# An arginine loop and an aromatic patch on a Mycobacteriales oxidase

An arginine on a loop of this oxidase offers a binder both a positive charge and hydrogen bonds. Nearby lie more basic residues and a patch built from a leucine and two phenylalanines.

Target sequence: MFTYFNRCSNLRLETVKPMTTTTRDVAAFKRAVGHFPTGLTIVTAHHGATPVGMTLQSFMSLSLDPMLIALAVARTSTTWPLIEPTGSFAVNILAGHHHSLARRFAVRSENRFESVEYTTSRAGNPVFTDSVAWLDCRTHRIVDGGDHWIVMADVIEIGGAPDDTAEPALVFFRSRFHRTTTPHPEEGTP

Starting 66-residue minibinder: MSIEEFKRELKEDYGDDPEVRAILRAAENPKKAERLRKYYDDIEDDITFEFKMDLIIEYFKKNFKQ

In silico complex, binder last:
Amino acid sequence: MFTYFNRCSNLRLETVKPMTTTTRDVAAFKRAVGHFPTGLTIVTAHHGATPVGMTLQSFMSLSLDPMLIALAVARTSTTWPLIEPTGSFAVNILAGHHHSLARRFAVRSENRFESVEYTTSRAGNPVFTDSVAWLDCRTHRIVDGGDHWIVMADVIEIGGAPDDTAEPALVFFRSRFHRTTTPHPEEGTP
Amino acid sequence: MSIEEFKRELKEDYGDDPEVRAILRAAENPKKAERLRKYYDDIEDDITFEFKMDLIIEYFKKNFKQ
Repeated sequence: MFTYFNRCSNLRLETVKPMTTTTRDVAAFKRAVGHFPTGLTIVTAHHGATPVGMTLQSFMSLSLDPMLIALAVARTSTTWPLIEPTGSFAVNILAGHHHSLARRFAVRSENRFESVEYTTSRAGNPVFTDSVAWLDCRTHRIVDGGDHWIVMADVIEIGGAPDDTAEPALVFFRSRFHRTTTPHPEEGTP
Repeated sequence: MSIEEFKRELKEDYGDDPEVRAILRAAENPKKAERLRKYYDDIEDDITFEFKMDLIIEYFKKNFKQ
């Protein structure tokens, strides 16, 4: 529904000037933000005895004191309503080999967890132990973000792949999955 | 979403991509268009639009390109 909201989210655009050199259309916005590479996460929880999860790109570290992260969750999400009532979920930061898992949890299906290996965090959330890292979370605050909720959460447990595995992280950039590679050489290094 | 909205969304943003053009050609058949549209409707909004394009292209390759 983004094509109709160029003007809904910005009250300063009540009238369109007859001649403009700047375009604020949805297509231009989508292209521009697609040039920002992201990691990928899967947010996981239990709804009763049933594991649930959803792929999410809008993740950020927020605060050290208190230790917070933030997520942007679509208001149309069919998974978030199953997670939200408990206030408990894990964020799995995906490794380079997780591209198929990221796709699987991005599409509605009854069998997202079929044949998926996971263990359980101390708070009882599913976690993928071969993630680069996972963060066990408790909801701190939820605020409006237009067609999304901004979810801030306290981090209560941290885990992931052993530090010495040097697992590449999964990246999404301009319609393609990538993996992190060797760091840039330092300038002046022989 | 409607079939017309589905086609417009793909064409407007990615009409120059060869894989998207193949999808749009396949969608000239009403039965194929409905299958593609239904899959596209099942993609969540918690990912970027470019990730949605990866998903529909992968689905098309797997189910329509023989």

All structures and binding effects here are computed, and none has been tested experimentally. Each design changes the binder residues of the parent, the best design so far.

## The aromatic patch and Lys30

Is it favourable to put methionine in place of Asp42, glutamate in place of Phe51 and tyrosine in place of Glu58? No, the prediction is unfavourable. Phe51 packs against target Leu40, Phe172 and Phe177, and glutamate keeps only Phe172 of these. A charge probably suits this oily patch poorly, though Tyr58 also gives up a salt bridge to target Arg103.

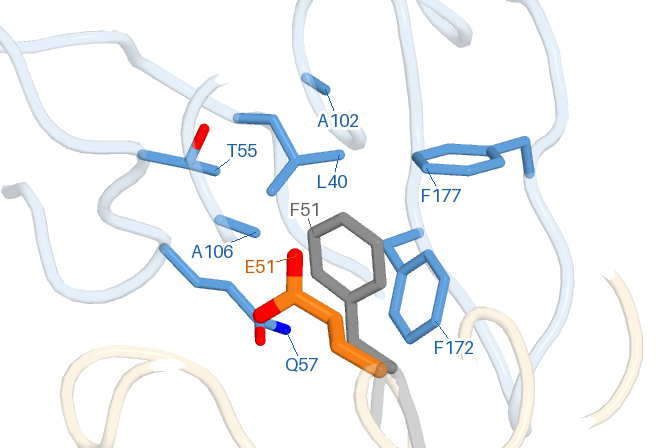
Glutamate in place of Phe51 near target Leu40, Phe172 and Phe177, with the old side chain gray, the new orange and target residues blue. Only one of the repeated predictions is pictured each time, with dashes for its possible hydrogen bonds; only those that persist from model to model count as bonds in the text.

Is binding lost with isoleucine in place of Glu12, serine in place of Thr48 and aspartate in place of Phe49? No, predicted binding is gained. Ser48 keeps threonine's hydrogen bonds to target Gln57, while Asp49 adds a salt bridge where phenylalanine only rested against target Lys30. That pairing may help; Ile12 makes no lasting contact. This design becomes the parent.

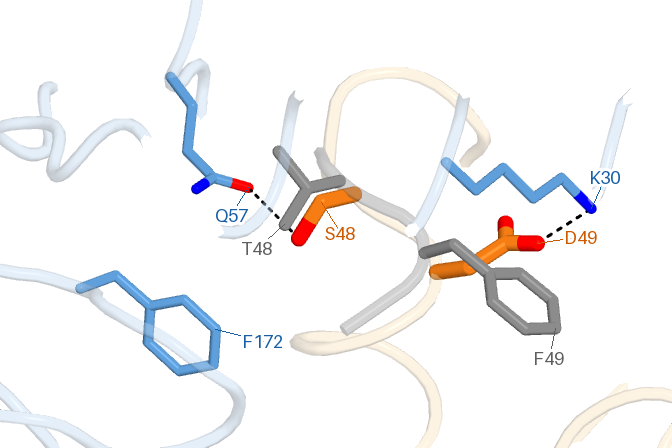
Serine in place of Thr48 and aspartate in place of Phe49, with target Lys30 and Gln57.

Would leucine in place of Ile47, tryptophan in place of Asp49, threonine in place of Glu50 and asparagine in place of Phe51 give a better binder? No, a worse one is predicted. Asn51 leaves the aromatic patch for target Ser175, and Trp49 forfeits the bridge to target Lys30. Leu47 reaches target Leu40 and Phe177, apparently without making up the loss.

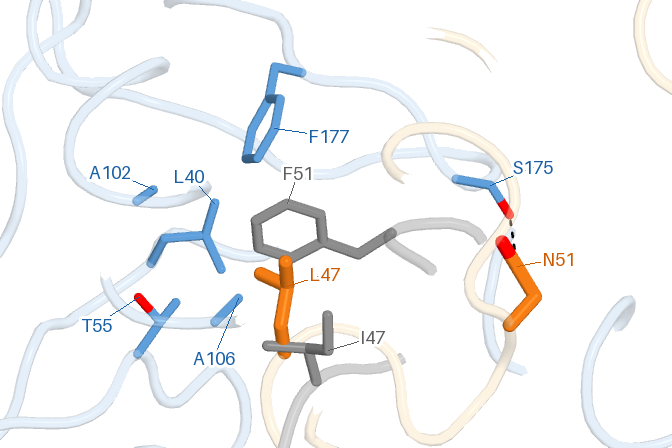
Asparagine in place of Phe51 and leucine in place of Ile47 near target Leu40, Ser175 and Phe177, with the parent laid onto the new pose.

## The arginine loop and its neighbours

Do asparagine in place of Asp41, glutamate in place of Asp42, isoleucine in place of Glu44 and leucine in place of Glu50 compromise recognition? Yes, severely in the model. Ile44 keeps its backbone bond to target Ala106 but cannot reproduce glutamate's salt bridges to target Arg108 and Arg112. Positions 41 and 42 also loosen their hold on Arg108, so lost polar pairing is a likely cause.

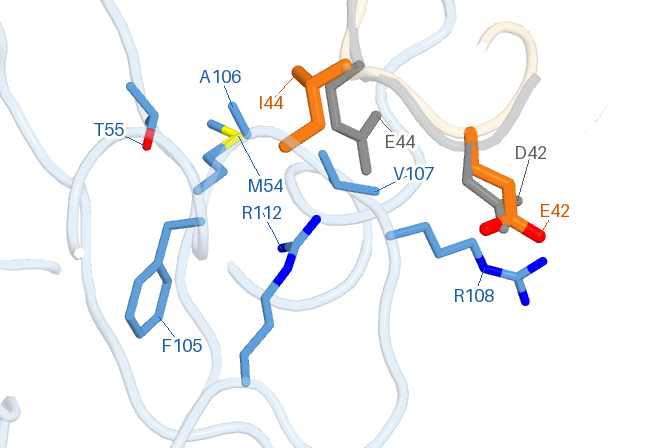
Isoleucine in place of Glu44 and glutamate in place of Asp42, with target Ala106, Arg108 and Arg112.

Do phenylalanine in place of Asp46 and aspartate in place of Phe51 improve recognition? No, predicted recognition worsens sharply, and the model cannot place the binder reliably. In the parent, Asp46 hydrogen-bonds to the backbone of target Ala74. A ring cannot make that bond, and Asp51 would bring charge to the aromatic patch; either could be responsible.

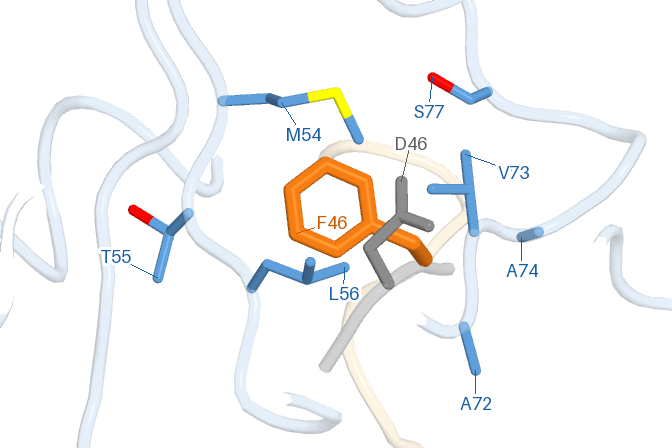
Phenylalanine in place of Asp46 near target Met54, Leu56 and Ala74, laid onto the parent's pose.

Is it favourable to combine asparagine in place of Asp42, alanine in place of Ile43, leucine in place of Ile47 and arginine in place of Phe51? No, the prediction is strongly unfavourable, with an uncertain binding position. Asn42 lacks the charge that paired with target Arg108. Arg51 would put a positive charge beside target Arg103, plausibly a poor substitute for a hydrophobic ring.

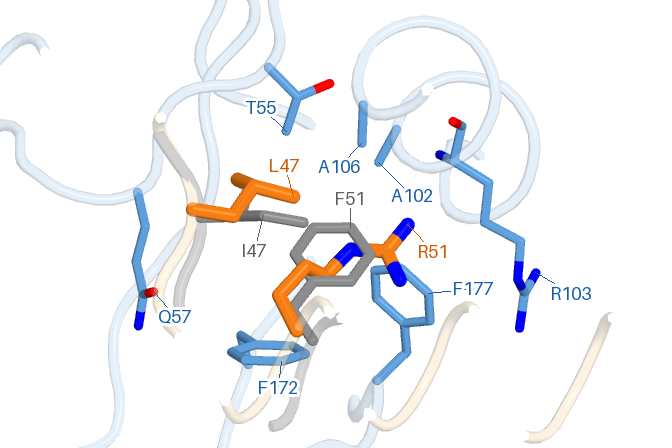
Arginine in place of Phe51 and leucine in place of Ile47, with target Thr55, Arg103 and Phe177.

Is binding lost with serine in place of Asp41, phenylalanine in place of Ile43, and aspartate in place of both Glu44 and Glu58? No, predicted binding is about the same, and the parent stays. The shorter Asp44 still pairs with target Arg112 but misses Arg108 and Thr78. Meanwhile Phe43 settles against target Val107 and Asp58 bridges to target Arg103, so gains may offset losses.

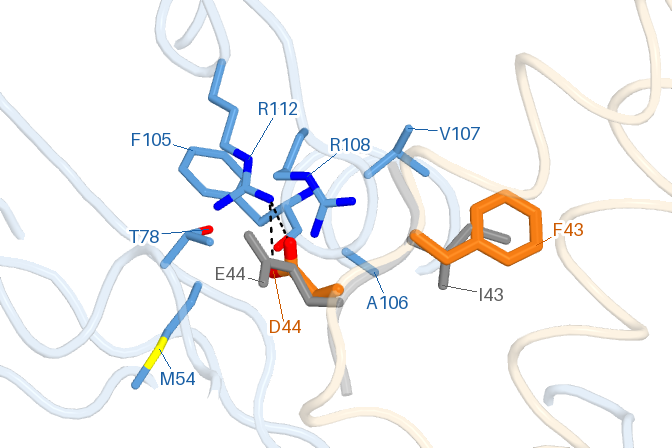
Aspartate in place of Glu44 and phenylalanine in place of Ile43, with target Val107, Arg108 and Arg112.

Would serine in place of Tyr39, tyrosine in place of Ile43, threonine in place of Glu44 and leucine in place of Glu50 make a better binder? No, a much worse one is expected, and no dependable complex emerges. Tyr39 covers target Val107 in the parent, a job serine is probably too small for. Thr44 has no charge to offer the target's arginines.

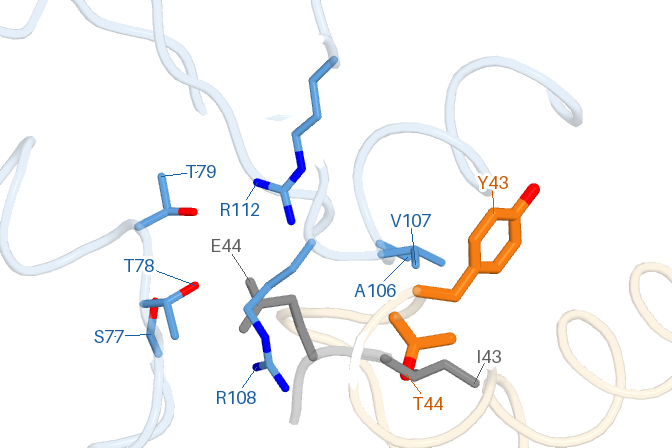
Threonine in place of Glu44 and tyrosine in place of Ile43 near target Thr78, Arg108 and Arg112, laid onto the parent's pose.

## Around Thr55 and Gln57

Do glutamate in place of both Asp41 and Ser48, phenylalanine in place of Asp46 and aspartate in place of Leu55 compromise recognition? Yes, heavily by prediction, and the docking is unresolved. Larger side chains may crowd the places where Asp46 meets target Ala74 and Ser48 meets target Gln57. Asp55 also removes a hydrophobic partner for target Val107.

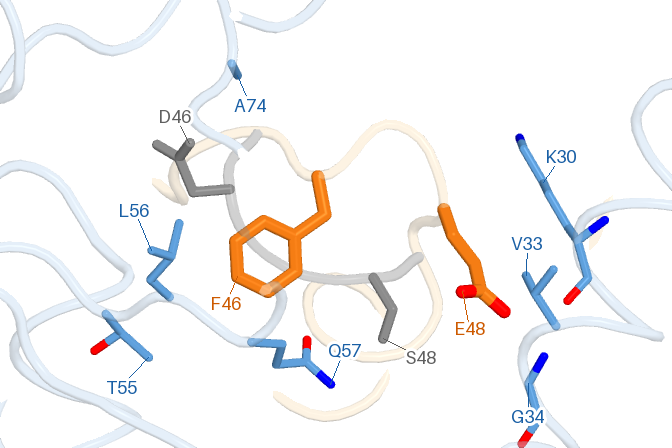
Phenylalanine in place of Asp46 and glutamate in place of Ser48 near target Leu56, Gln57 and Ala74, laid onto the parent's pose.

Do asparagine in place of Asp13, threonine in place of Ile43 and tyrosine in place of Ile47 improve recognition? No, computed recognition falls steeply, leaving no trustworthy arrangement. Ile47 fits against target Thr55 and Ala106, where tyrosine may be too large. Asn13 also lacks the charge for aspartate's bridge to target Lys30.

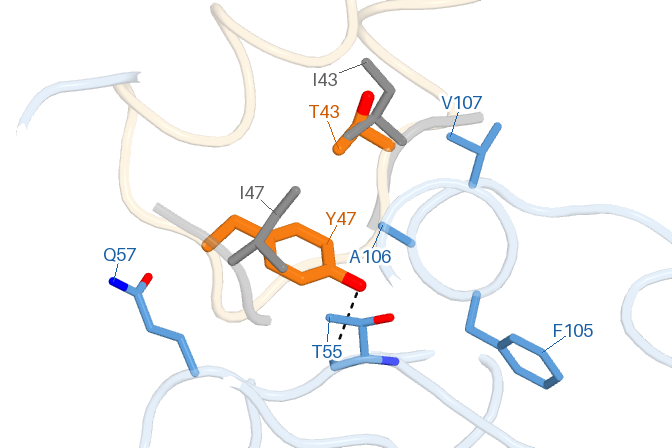
Tyrosine in place of Ile47 and threonine in place of Ile43, with target Thr55, Ala106 and Val107.

Are valine in place of Ile47 and isoleucine in place of Leu55 favourable changes? Yes, favourable in the prediction. Val47 still touches target Thr55 and Ala106, and Ile55 still touches target Arg103 and Val107. These unchanged partners do not explain the gain, though a subtly better fit could. Both changes pass into the new parent.

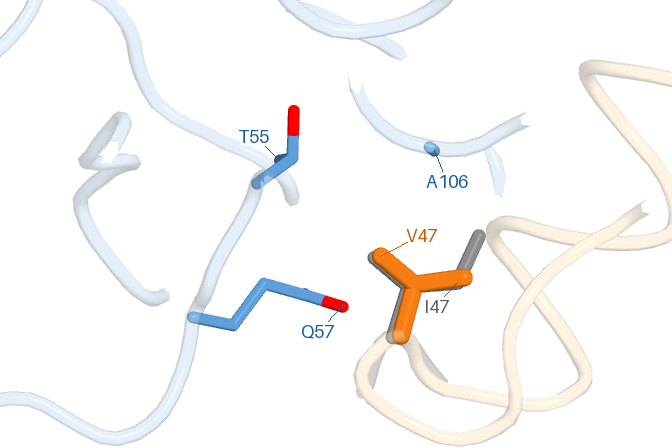
Valine in place of Ile47, with target Thr55, Gln57 and Ala106.

Is binding lost with methionine in place of Ile43, aspartate in place of Glu44, glutamate in place of Asp46 and valine in place of Asp54? Yes, predicted binding declines greatly. Val54 loses the salt bridge to target Arg103, and Asp44 loses the hydrogen bond to target Thr78. Yet Glu46 adds bonds to target Gln57 and Ser77, so the contacts hardly account for so large a fall.

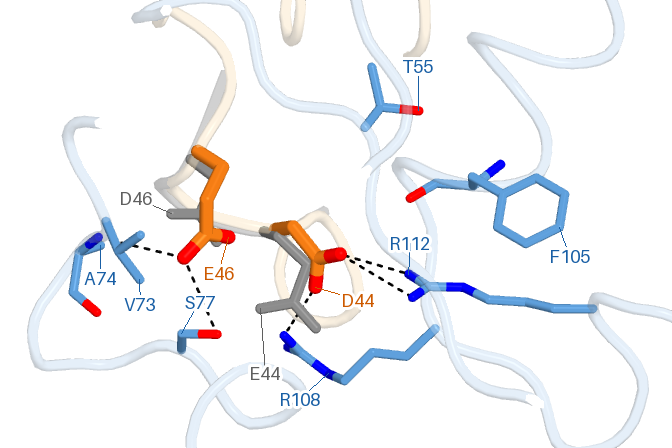
Glutamate in place of Asp46 and aspartate in place of Glu44, with target Ala74, Ser77, Arg108 and Arg112.

Would valine in place of Glu44, serine in place of Asp45, glycine in place of Ser48 and aspartate in place of Glu58 yield a better binder? No, the model expects a far worse one. Val44 drops both arginine bridges, Ser45 loses the hydrogen bond to target Thr76, and Gly48 loses those to target Gln57. The binder's loop seems to have shed too many polar anchors.

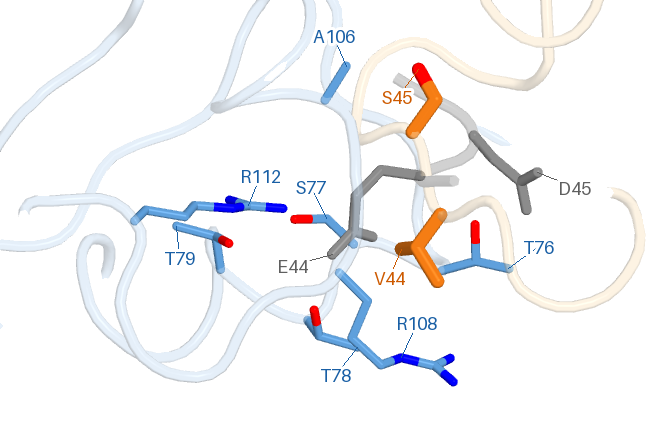
Valine in place of Glu44 and serine in place of Asp45, with target Thr76, Thr78, Arg108 and Arg112.

Do valine in place of Asp46, tyrosine in place of Ser48, isoleucine in place of Glu50 and glutamine in place of Asp54 compromise recognition? Yes, predicted recognition suffers badly, and the binder's placement is doubtful. Valine and isoleucine side chains cannot make the parent's hydrogen bonds to the backbones of target Ala74 and Ser175. Tyrosine may also be too bulky beside target Gln57.

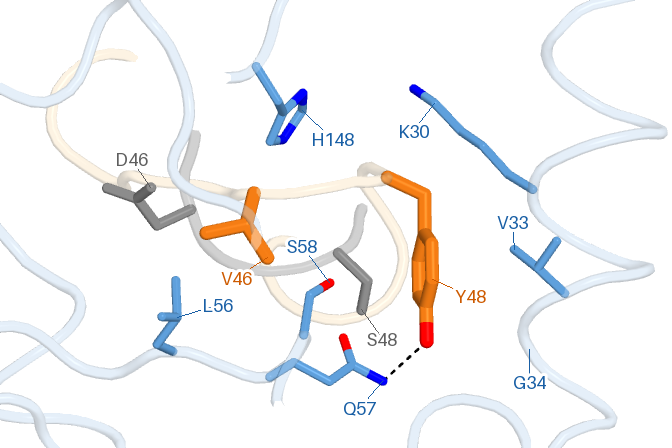
Valine in place of Asp46 and tyrosine in place of Ser48 near target Leu56 and Gln57, laid onto the parent's pose.

## Arg103 and the rim of the aromatic patch

Do glutamate in place of Asp41 and threonine in place of Asp54 improve recognition? No, modelled recognition worsens. Glu41 only grazes target Arg108, losing a hydrogen bond. Thr54 bonds to the backbone of target Ser175 but gives up Arg103 and Phe177, and that trade may be a poor one.

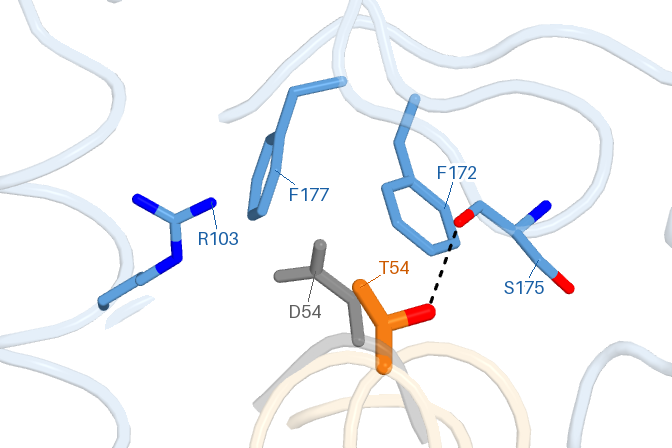
Threonine in place of Asp54, with target Arg103, Phe172, Ser175 and Phe177.

Is it favourable to put aspartate in place of Glu19, methionine in place of Phe51, glutamine in place of Asp54 and glutamate in place of Lys62? Yes, the prediction is favourable, and these changes are kept. Met51 preserves hydrophobic contact with target Leu40, Phe172 and Phe177. Gln54 trades the bridge to target Arg103 for a hydrogen bond to target Arg176, which Asp19 just brushes. Glu62, where lysine made no steady contact, now pairs with Arg103. That may compensate, but no single change can take the credit.

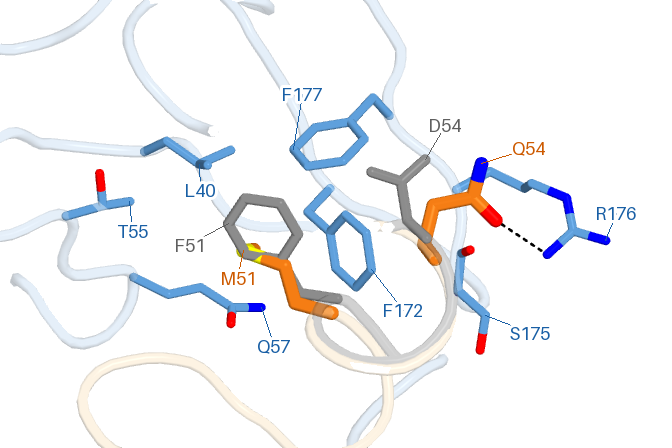
Methionine in place of Phe51 and glutamine in place of Asp54, with target Leu40, Phe172, Arg176 and Phe177.

## The whole interface

This last design is the best overall, predicted to bind far better than the start and with a confidently modelled interface.

Final sequence: MSIEEFKRELKIDYGDDPDVRAILRAAENPKKAERLRKYYDDIEDDVSDEMKMQIIIEYFKENFKQ

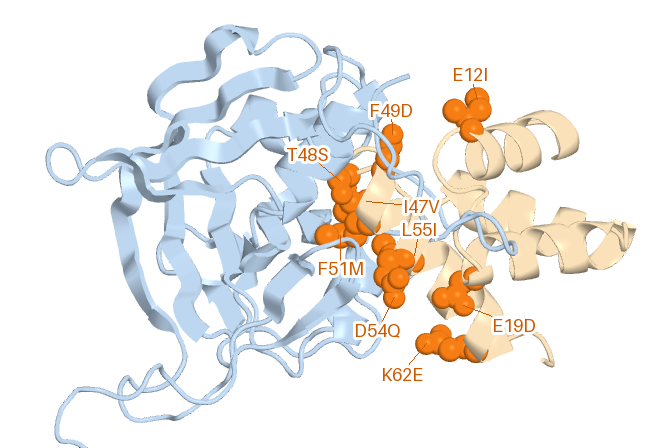
The final complex, with the target pale blue, the binder pale orange and side chains that differ from the start as orange spheres.

What does this target want? Since changes came in groups, each preference is an inference. The predictions favor acids facing its basic residues: binder Glu44 and Asp42 at the Arg108 loop, Asp13 and Asp49 at Lys30, and Glu58 and Glu62 at Arg103. They favor a hydrophobic residue, phenylalanine or methionine, at binder position 51, with compact valine at 47 and isoleucine at 55. Binder Asp45, Asp46 and a small hydroxyl at 48 supply hydrogen bonds, and Gln54 works in the final combination.

The predictions argue against charged or polar residues at binder position 51, uncharged ones at 44, and bulky rings at 46 to 48. Every design that replaces binder Asp46 or Glu50 also fares worse, so both are best left as they are.